# Side-chain replacements in a minibinder against a Nocardia flavin-dependent oxidoreductase

A loop tryptophan is the most distinctive residue of this site on an LLM class flavin-dependent oxidoreductase from Nocardia. The site also takes in a helix, a short strand and nearby loops, and it is paired here with a 63-residue helical minibinder. All structures and binding effects are computed, and none has been measured.

Target sequence: MHALGWMDPSSPTPEWDAAQVRRVARRLGYPLIWADPSSVLGLAEQVEASGADAVILPSSAHVDAITLDRLLAVVDVECAAPRVSFARWTLFGGLHR

Starting binder sequence: NPEELKIAFERIMIRLDAYIEEKAAEAGGNPEAAEGVRAAEQVRRHLTEQYERQRARLLREAQ

Here is the predicted structure of the unmutated complex.
């Protein structure tokens, strides 16, 4: 059981972003592993390959809507600042499950 | 593609608007719910701005 941390590789504040993700992982009780920005696998594929239970972002700015939607098909997404939790589609708001 | 982006954005907005409505209904006696509304509204504005930029870029690239 772990969370996958992600931040936009072009972030101008990578140290702050990483600290925010680590803070949320600590508060939620997740061991944190970082997604690999150089991987040929996209973020949702890395989540599936690693068996992550959540993705933690510094903010929603670090993904686009297509990526966020794909993540929410498989896993909860936690944003640190501002602090918002997106439940995966199939647990609450999934119209079919 | 721009249509896939629109569909994803619309799904996210439906869930986020429902969350905001739920937390706003709780906020009358709960400062944590009120702060949750403000945070979610900030996220909503940012995602809308991001969506508009991305959509405009994709339409230009399709030309």
């Amino acid at each position: 059981m772990h969370a996958l941390g992600w931040m936009d590789p072009s972030s101008p504040t990578p140290e702050w972003d990483a600290a925010q993700v680590r803070r949320v992982a600590r508060r939620l009780g997740y061991p944190l592993i970082w997604a690999d920005p150089s991987s040929v696998l996209g973020l949702a594929e890395q989540v599936e390959a690693s068996g992550a239970d959540a993705v933690i972002l510094p903010s929603s700015a670090h993904v686009d809507a297509i990526t966020l939607d794909r993540l929410l098909a498989v896993v909860d997404v936690e944003c640190a600042a501002p602090r918002v939790s997106f439940a995966r589609w199939t647990l609450f708001g999934g119209l079919h499950r | 593609n721009p249509e896939e982006l629109k569909i994803a954005f619309e799904r996210i907005m439906i869930r986020l608007d429902a969350y905001i409505e739920e937390k706003a209904a709780e906020a009358g006696g709960n400062p944590e719910a009120a702060e949750g509304v403000r945070a979610a509204e900030q996220v909503r504005r940012h995602l809308t701005e991001q969506y508009e930029r991305q959509r405009a870029r994709l339409l230009r690239e399709a030309q």

In the starting model, binder helix 1 runs across target A65, I66, L68 and D69 and reaches F86, A87 and W89. Binder helix 2 meets target S60, V63, P82 and V84. Each round makes a replacement in the current lead, meaning the best design so far, and is judged against it.

Round 1. A39N, in binder helix 2, is predicted to be beneficial. The alanine rests against target P82. Asparagine keeps that contact and adds a hydrogen bond to the backbone of target R83, which suggests that a short polar side chain is useful for reaching the main chain of this loop. N39 is carried forward.

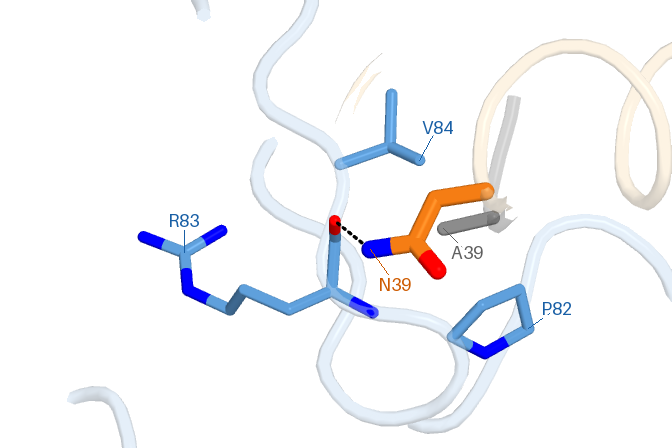
Binder A39N, with the old side chain in gray, the new one in orange, and target P82, R83 and V84 in blue. Here and below, any dashes link polar atoms that lie close in one sampled model; the discussion ignores those that don't recur across predictions.

Round 2. Predicted affinity is higher with V43T, also in helix 2. Valine contacts target V84 and F86 in the current lead, whereas threonine contacts only F86. Threonine has a similar branched shape, with a hydroxyl in place of a methyl, but no new hydrogen bond to the target appears, and the contacts do not explain the gain. T43 joins the current lead.

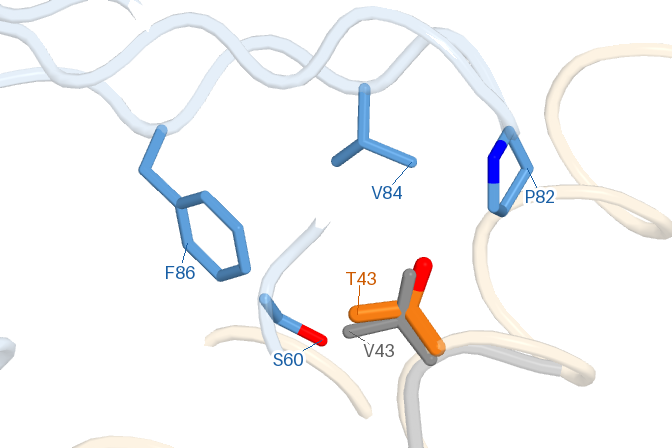
Binder V43T with target S60, P82, V84 and F86.

Round 3. A40G removes a methyl group from helix 2 and raises predicted affinity. Both residues only graze target V84. Elsewhere, binder R15 gains a hydrogen bond to the backbone of target R88 and binder Y19 settles against V84, while binder T43 leaves target F86. Glycine usually costs helix stability, so the benefit may come from a small shift in how the helices sit. G40 is kept.

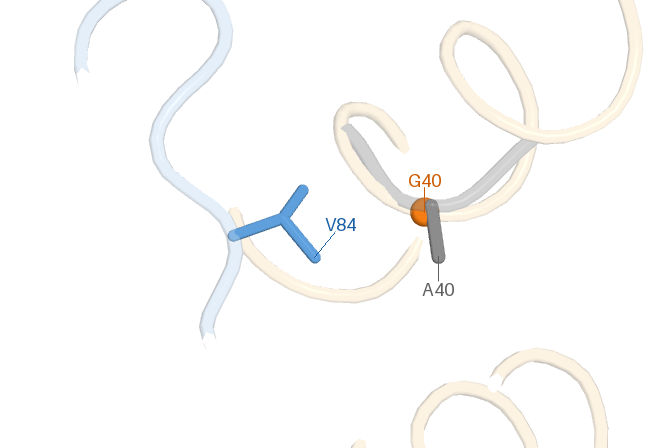
Binder A40G beside target V84.

Round 4. R11I, in helix 1, is predicted to be strongly deleterious. The arginine forms a salt bridge with target D69 and lies against target W89, but the shorter, uncharged isoleucine scarcely reaches either. Binder T43 regains target F86 and binder Q50 gains a hydrogen bond to the backbone of target A61, apparently without making up the loss. The current lead retains R11.

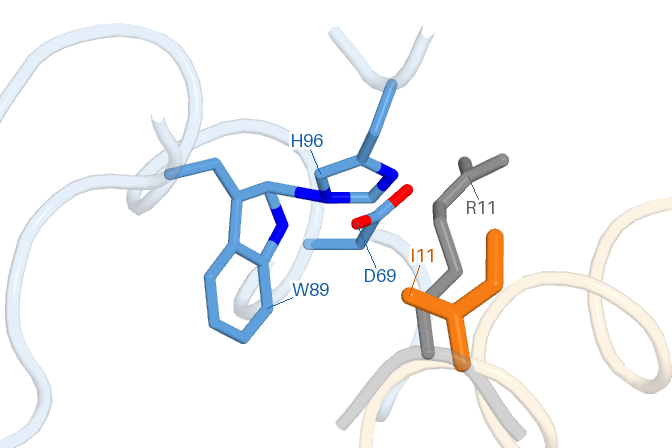
Binder R11I with target D69, W89 and H96.

Round 5. With I12Y, in helix 1, predicted affinity is much lower. Isoleucine sits against A65, L68 and D69 of the target helix. The tyrosine variant cannot be placed reliably on the target, so its contacts are unknown. A plausible reading is that the ring is too large for the space between the two helices. The replacement is dropped.

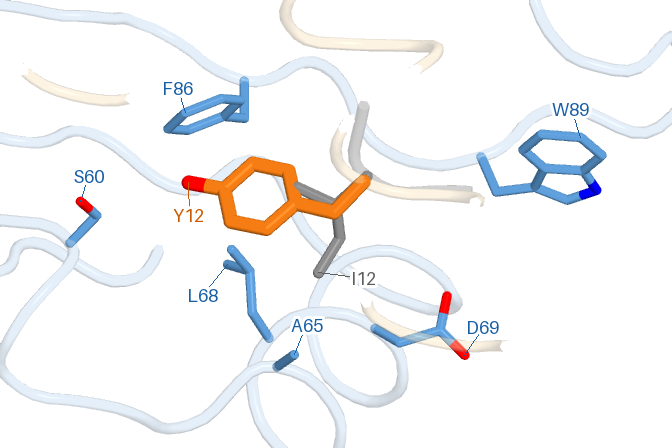
Binder I12Y with target S60, A65, L68, D69, F86 and W89.

Round 6. The helix 1 replacement R15L is predicted to be neutral. Arginine hydrogen-bonds to the backbone of target A87 and R88 and leans on W89. Leucine gives up those bonds, keeps W89 and adds target L72, so nonpolar contact may compensate for the lost polar interactions. R15 stays in the current lead.

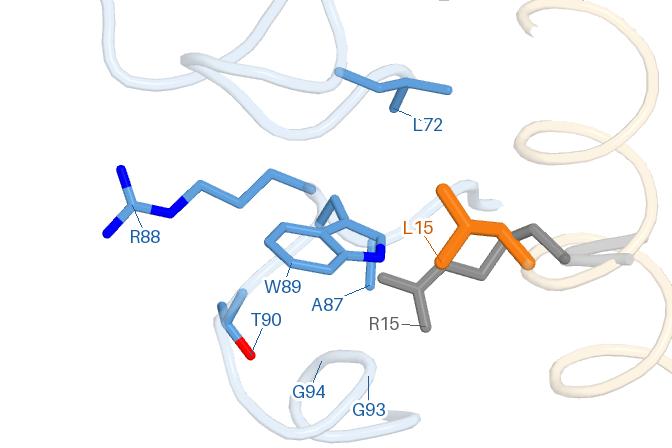
Binder R15L with nearby target residues, including L72, A87, R88 and W89.

Round 7. T43W lowers predicted affinity sharply. In the current lead this helix 2 threonine touches target V84. Tryptophan spreads over target S59, S60, C79, P82, V84 and F86 and hydrogen-bonds to the P82 backbone, while binder H46 and Q50 also gain contacts. The broader interface does not explain the result, although fitting so large a ring may strain the complex. T43 is retained.

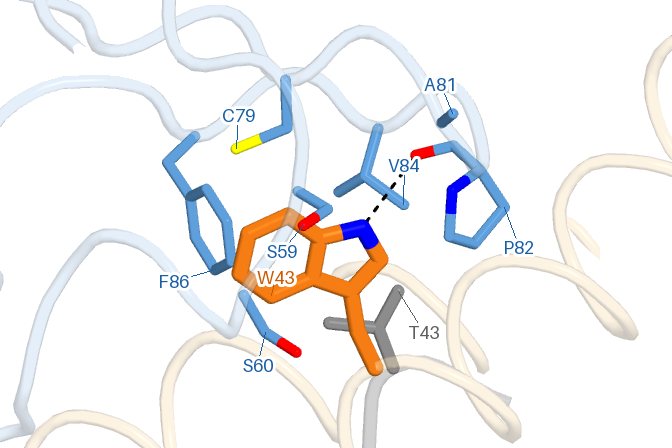
Binder T43W among target S59, S60, C79, A81, P82, V84 and F86.

Round 8. I12W is predicted to be highly deleterious. Where isoleucine fits against target A65, L68 and D69, tryptophan yields no dependable model of the complex. Together with the tyrosine result, this suggests that the center of the helix 1 interface lacks room for a large aromatic side chain. The current lead is unchanged.

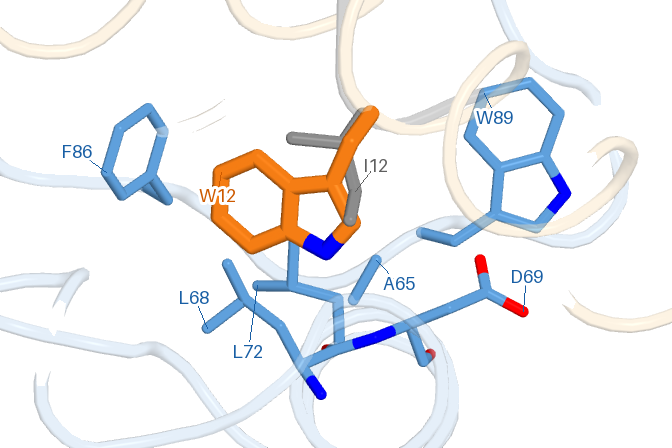
Binder I12W with target A65, L68, D69, L72, F86 and W89.

Round 9. The charge reversal R11E gives far lower predicted affinity. The salt bridge to target D69 disappears, and glutamate makes only glancing contact with D69 and W89. Binder R15 also loses its hydrogen bonds to the target A87 and R88 backbone, though binder Q50 gains one to the target A61 backbone. Repulsion from D69 may contribute, but the similar result with isoleucine points to the lost arginine interactions as the shared cause. R11 stays.

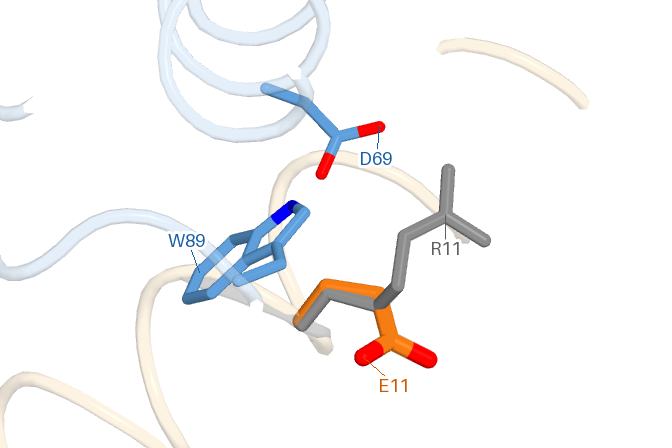
Binder R11E beside target D69 and W89.

Round 10. N39D leaves predicted affinity about the same. Aspartate preserves the contact with target P82 and a hydrogen bond to the R83 backbone, although it no longer packs against R83. This helix 2 position appears to accept either short polar residue, with or without a negative charge. The current lead keeps N39.

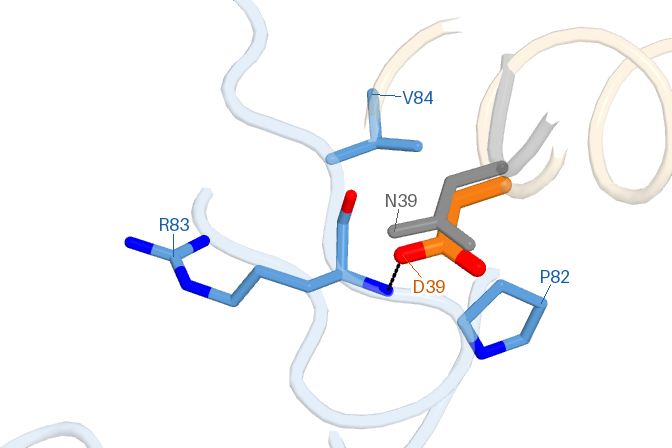
Binder N39D with target P82, R83 and V84.

Round 11. Toward the end of helix 2, Q54R is predicted to be neutral. Glutamine only brushes target D64 and A65, and arginine finds no lasting partner on the target, consistent with a position at the rim of the interface. Binder Q50 loses its hydrogen bond to the target V63 backbone at no evident cost. The replacement is not adopted.

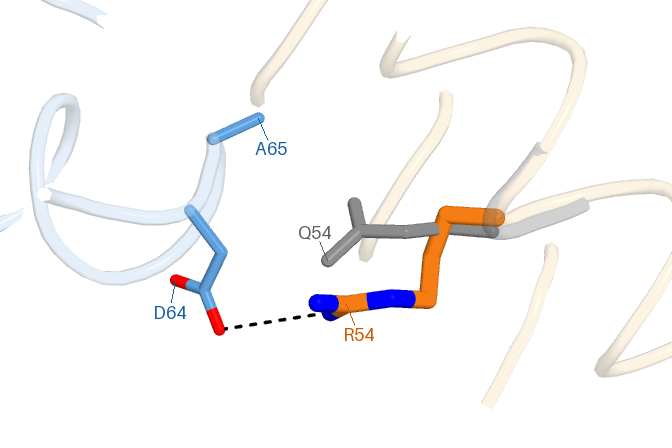
Binder Q54R near target D64 and A65.

Round 12. Predicted affinity is essentially unchanged by L47H, in helix 2. Both side chains lie against target S60, and histidine also hydrogen-bonds to it. That gain may be offset elsewhere, since binder L5 loses contact with target I66 and binder Q50 loses its bond to the target V63 backbone. L47 remains.

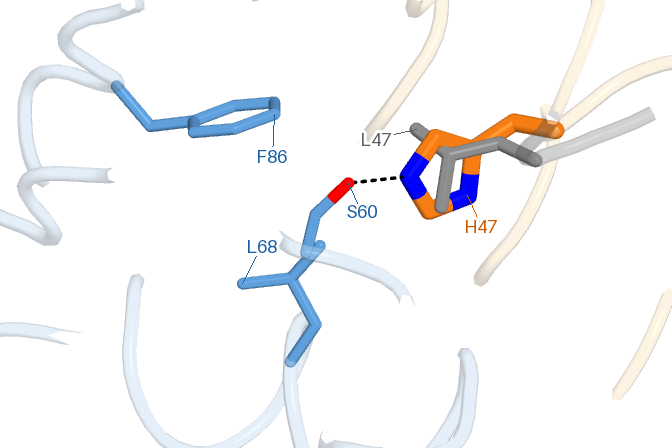
Binder L47H with target S60, L68 and F86.

Round 13. Q42F, in helix 2, is predicted to have a neutral effect. Glutamine and phenylalanine each rest on target P82. Aromatic rings often pair well with proline, but here the ring picks up no further partner and seems to offer no more than glutamine does. Q42 is retained.

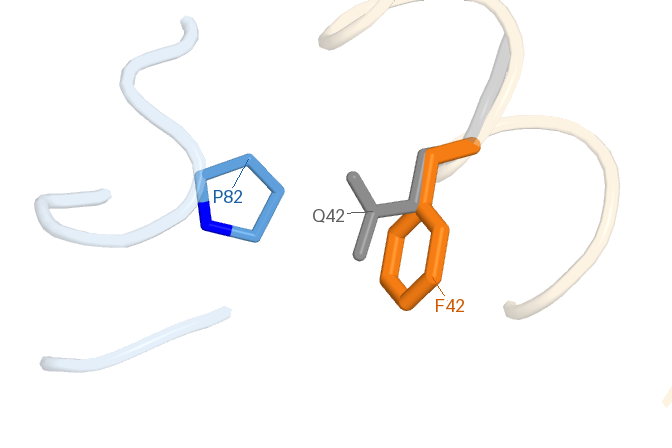
Binder Q42F beside target P82.

Round 14. L5G, near the start of helix 1, is predicted to be deleterious. Leucine makes a hydrophobic contact with target I66 that all but vanishes with glycine. The loss of that contact probably accounts for the decline, and glycine may also loosen the end of the helix. The current lead keeps L5.

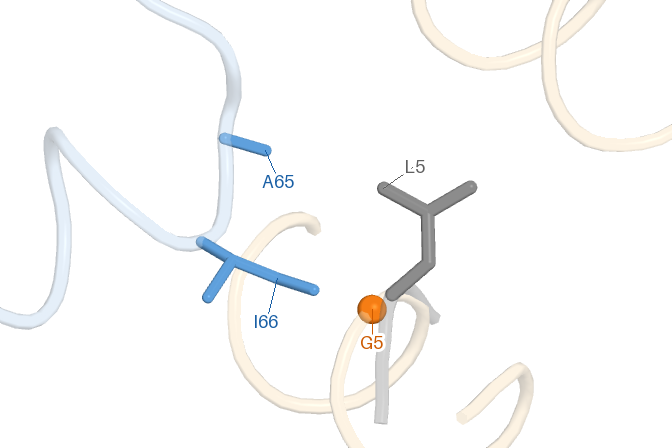
Binder L5G with target A65 and I66.

Round 15. With I12V, predicted affinity is higher. Valine, one carbon smaller, keeps target L68 and D69 and exchanges A65 for F86. Binder I14 now reaches target W89, and binder R15 gains target L72 while losing its bond to the R88 backbone. Given the aromatic results at this position, a smaller branched residue may let helix 1 seat more comfortably. V12 enters the current lead.

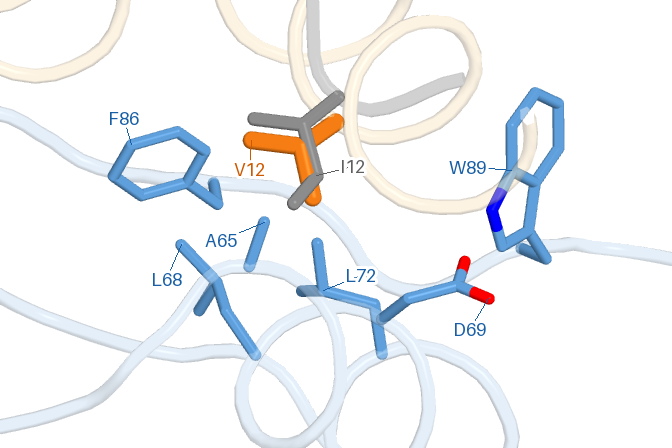
Binder I12V with target A65, L68, D69, L72, F86 and W89.

Round 16. T43V restores the starting residue and is predicted to be neutral. Threonine contacts target V84, and valine contacts both V84 and P82. The advantage of threonine in round 2 is thus not seen with G40 and V12 present, which suggests that the choice between these similarly sized residues depends on their surroundings. T43 is kept.

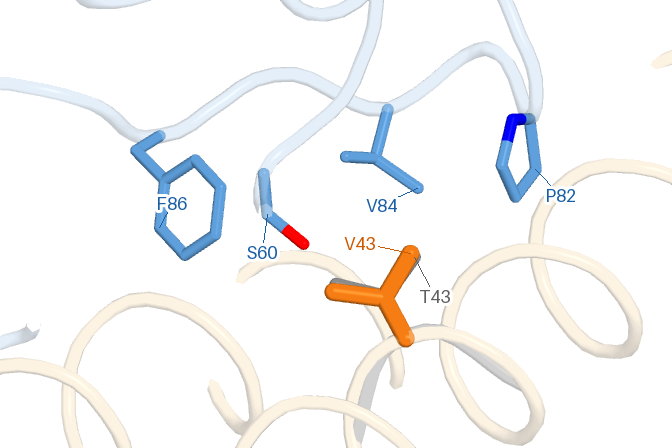
Binder T43V with target S60, P82, V84 and F86.

Round 17. Y19F, in helix 1, makes little difference to predicted affinity. Phenylalanine lies against target V84 and S85 just as tyrosine does, so the hydroxyl appears dispensable for covering this strand. Y19 remains in the current lead.

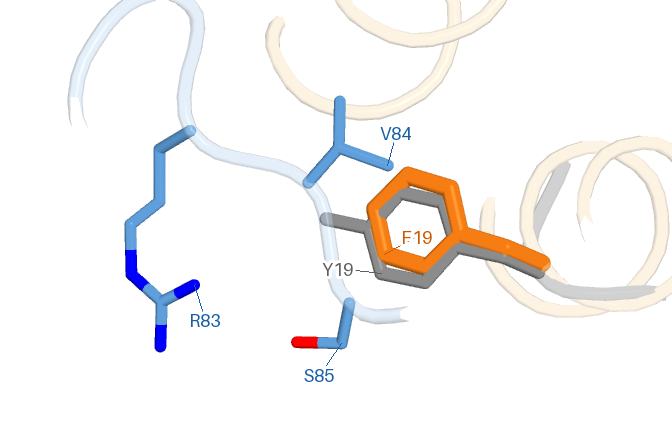
Binder Y19F with target R83, V84 and S85.

Round 18. Predicted affinity is lower with Y19Q. Glutamine trades the ring's packing against target V84 and S85 for hydrogen bonds to the S85 and A87 backbone. Binder R11 and I14 lose target W89 and binder R15 loses target L72, while binder T43 and L47 gain target F86 and L68, respectively. Since phenylalanine is tolerated, the ring probably helps position helix 1 in a way these hydrogen bonds do not. Y19 is retained.

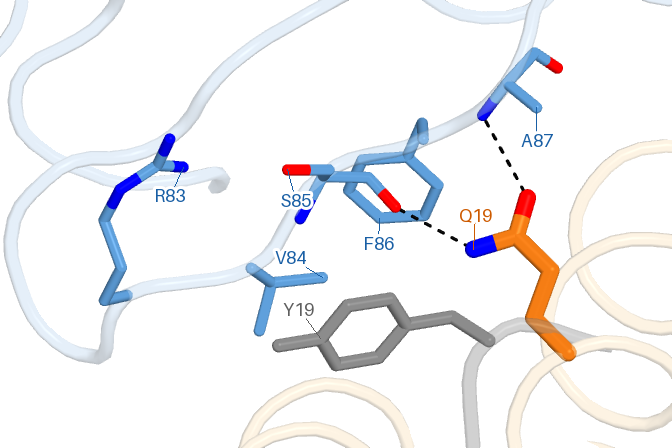
Binder Y19Q with target R83, V84, S85, F86 and A87.

The best design overall is the lead from round 15, I12V/A39N/A40G/V43T. Its predicted affinity is much higher than that of the starting binder, and its interface is modelled with confidence.

Final binder sequence: NPEELKIAFERVMIRLDAYIEEKAAEAGGNPEAAEGVRNGEQTRRHLTEQYERQRARLLREAQ

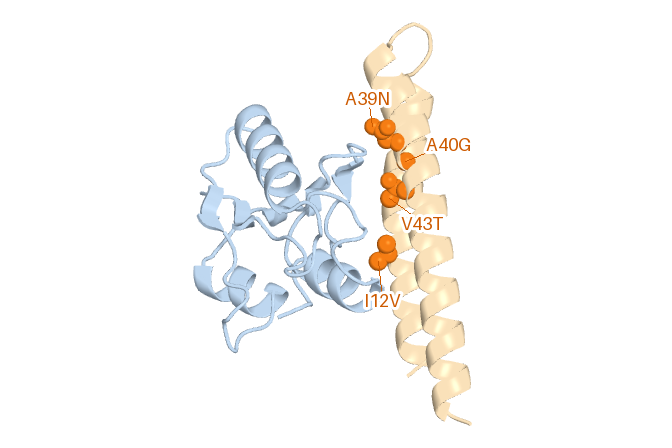
The whole final complex, with the target in pale blue, the binder in pale orange and the side chains that differ from the start as orange spheres.

Along binder helix 1, the predictions favor a hydrophobic residue such as leucine at position 5 against target I66, and arginine at 11 to pair with target D69 and lie against W89. Position 12 is best served by a small branched aliphatic residue facing target L68 and F86, with valine ahead of isoleucine. Position 19 favors an aromatic ring over target V84 and S85, and position 15 accepts arginine or leucine. Binder E4, A8, I14 and L16 also contact the target in the final model, E4 partly through a salt bridge to target R70, but their preferences are untested.

Along binder helix 2, the predictions favor asparagine or aspartate at 39 to hydrogen-bond to the target R83 backbone, glycine over alanine at 40, and a compact threonine or valine at 43 beside target V84. Positions 42, 47 and 54 tolerate the replacements tried without gaining from them. The changes predicted to cost most are large aromatic residues at 12 or 43 and loss of the arginine at 11, followed by glycine at 5 and glutamine at 19.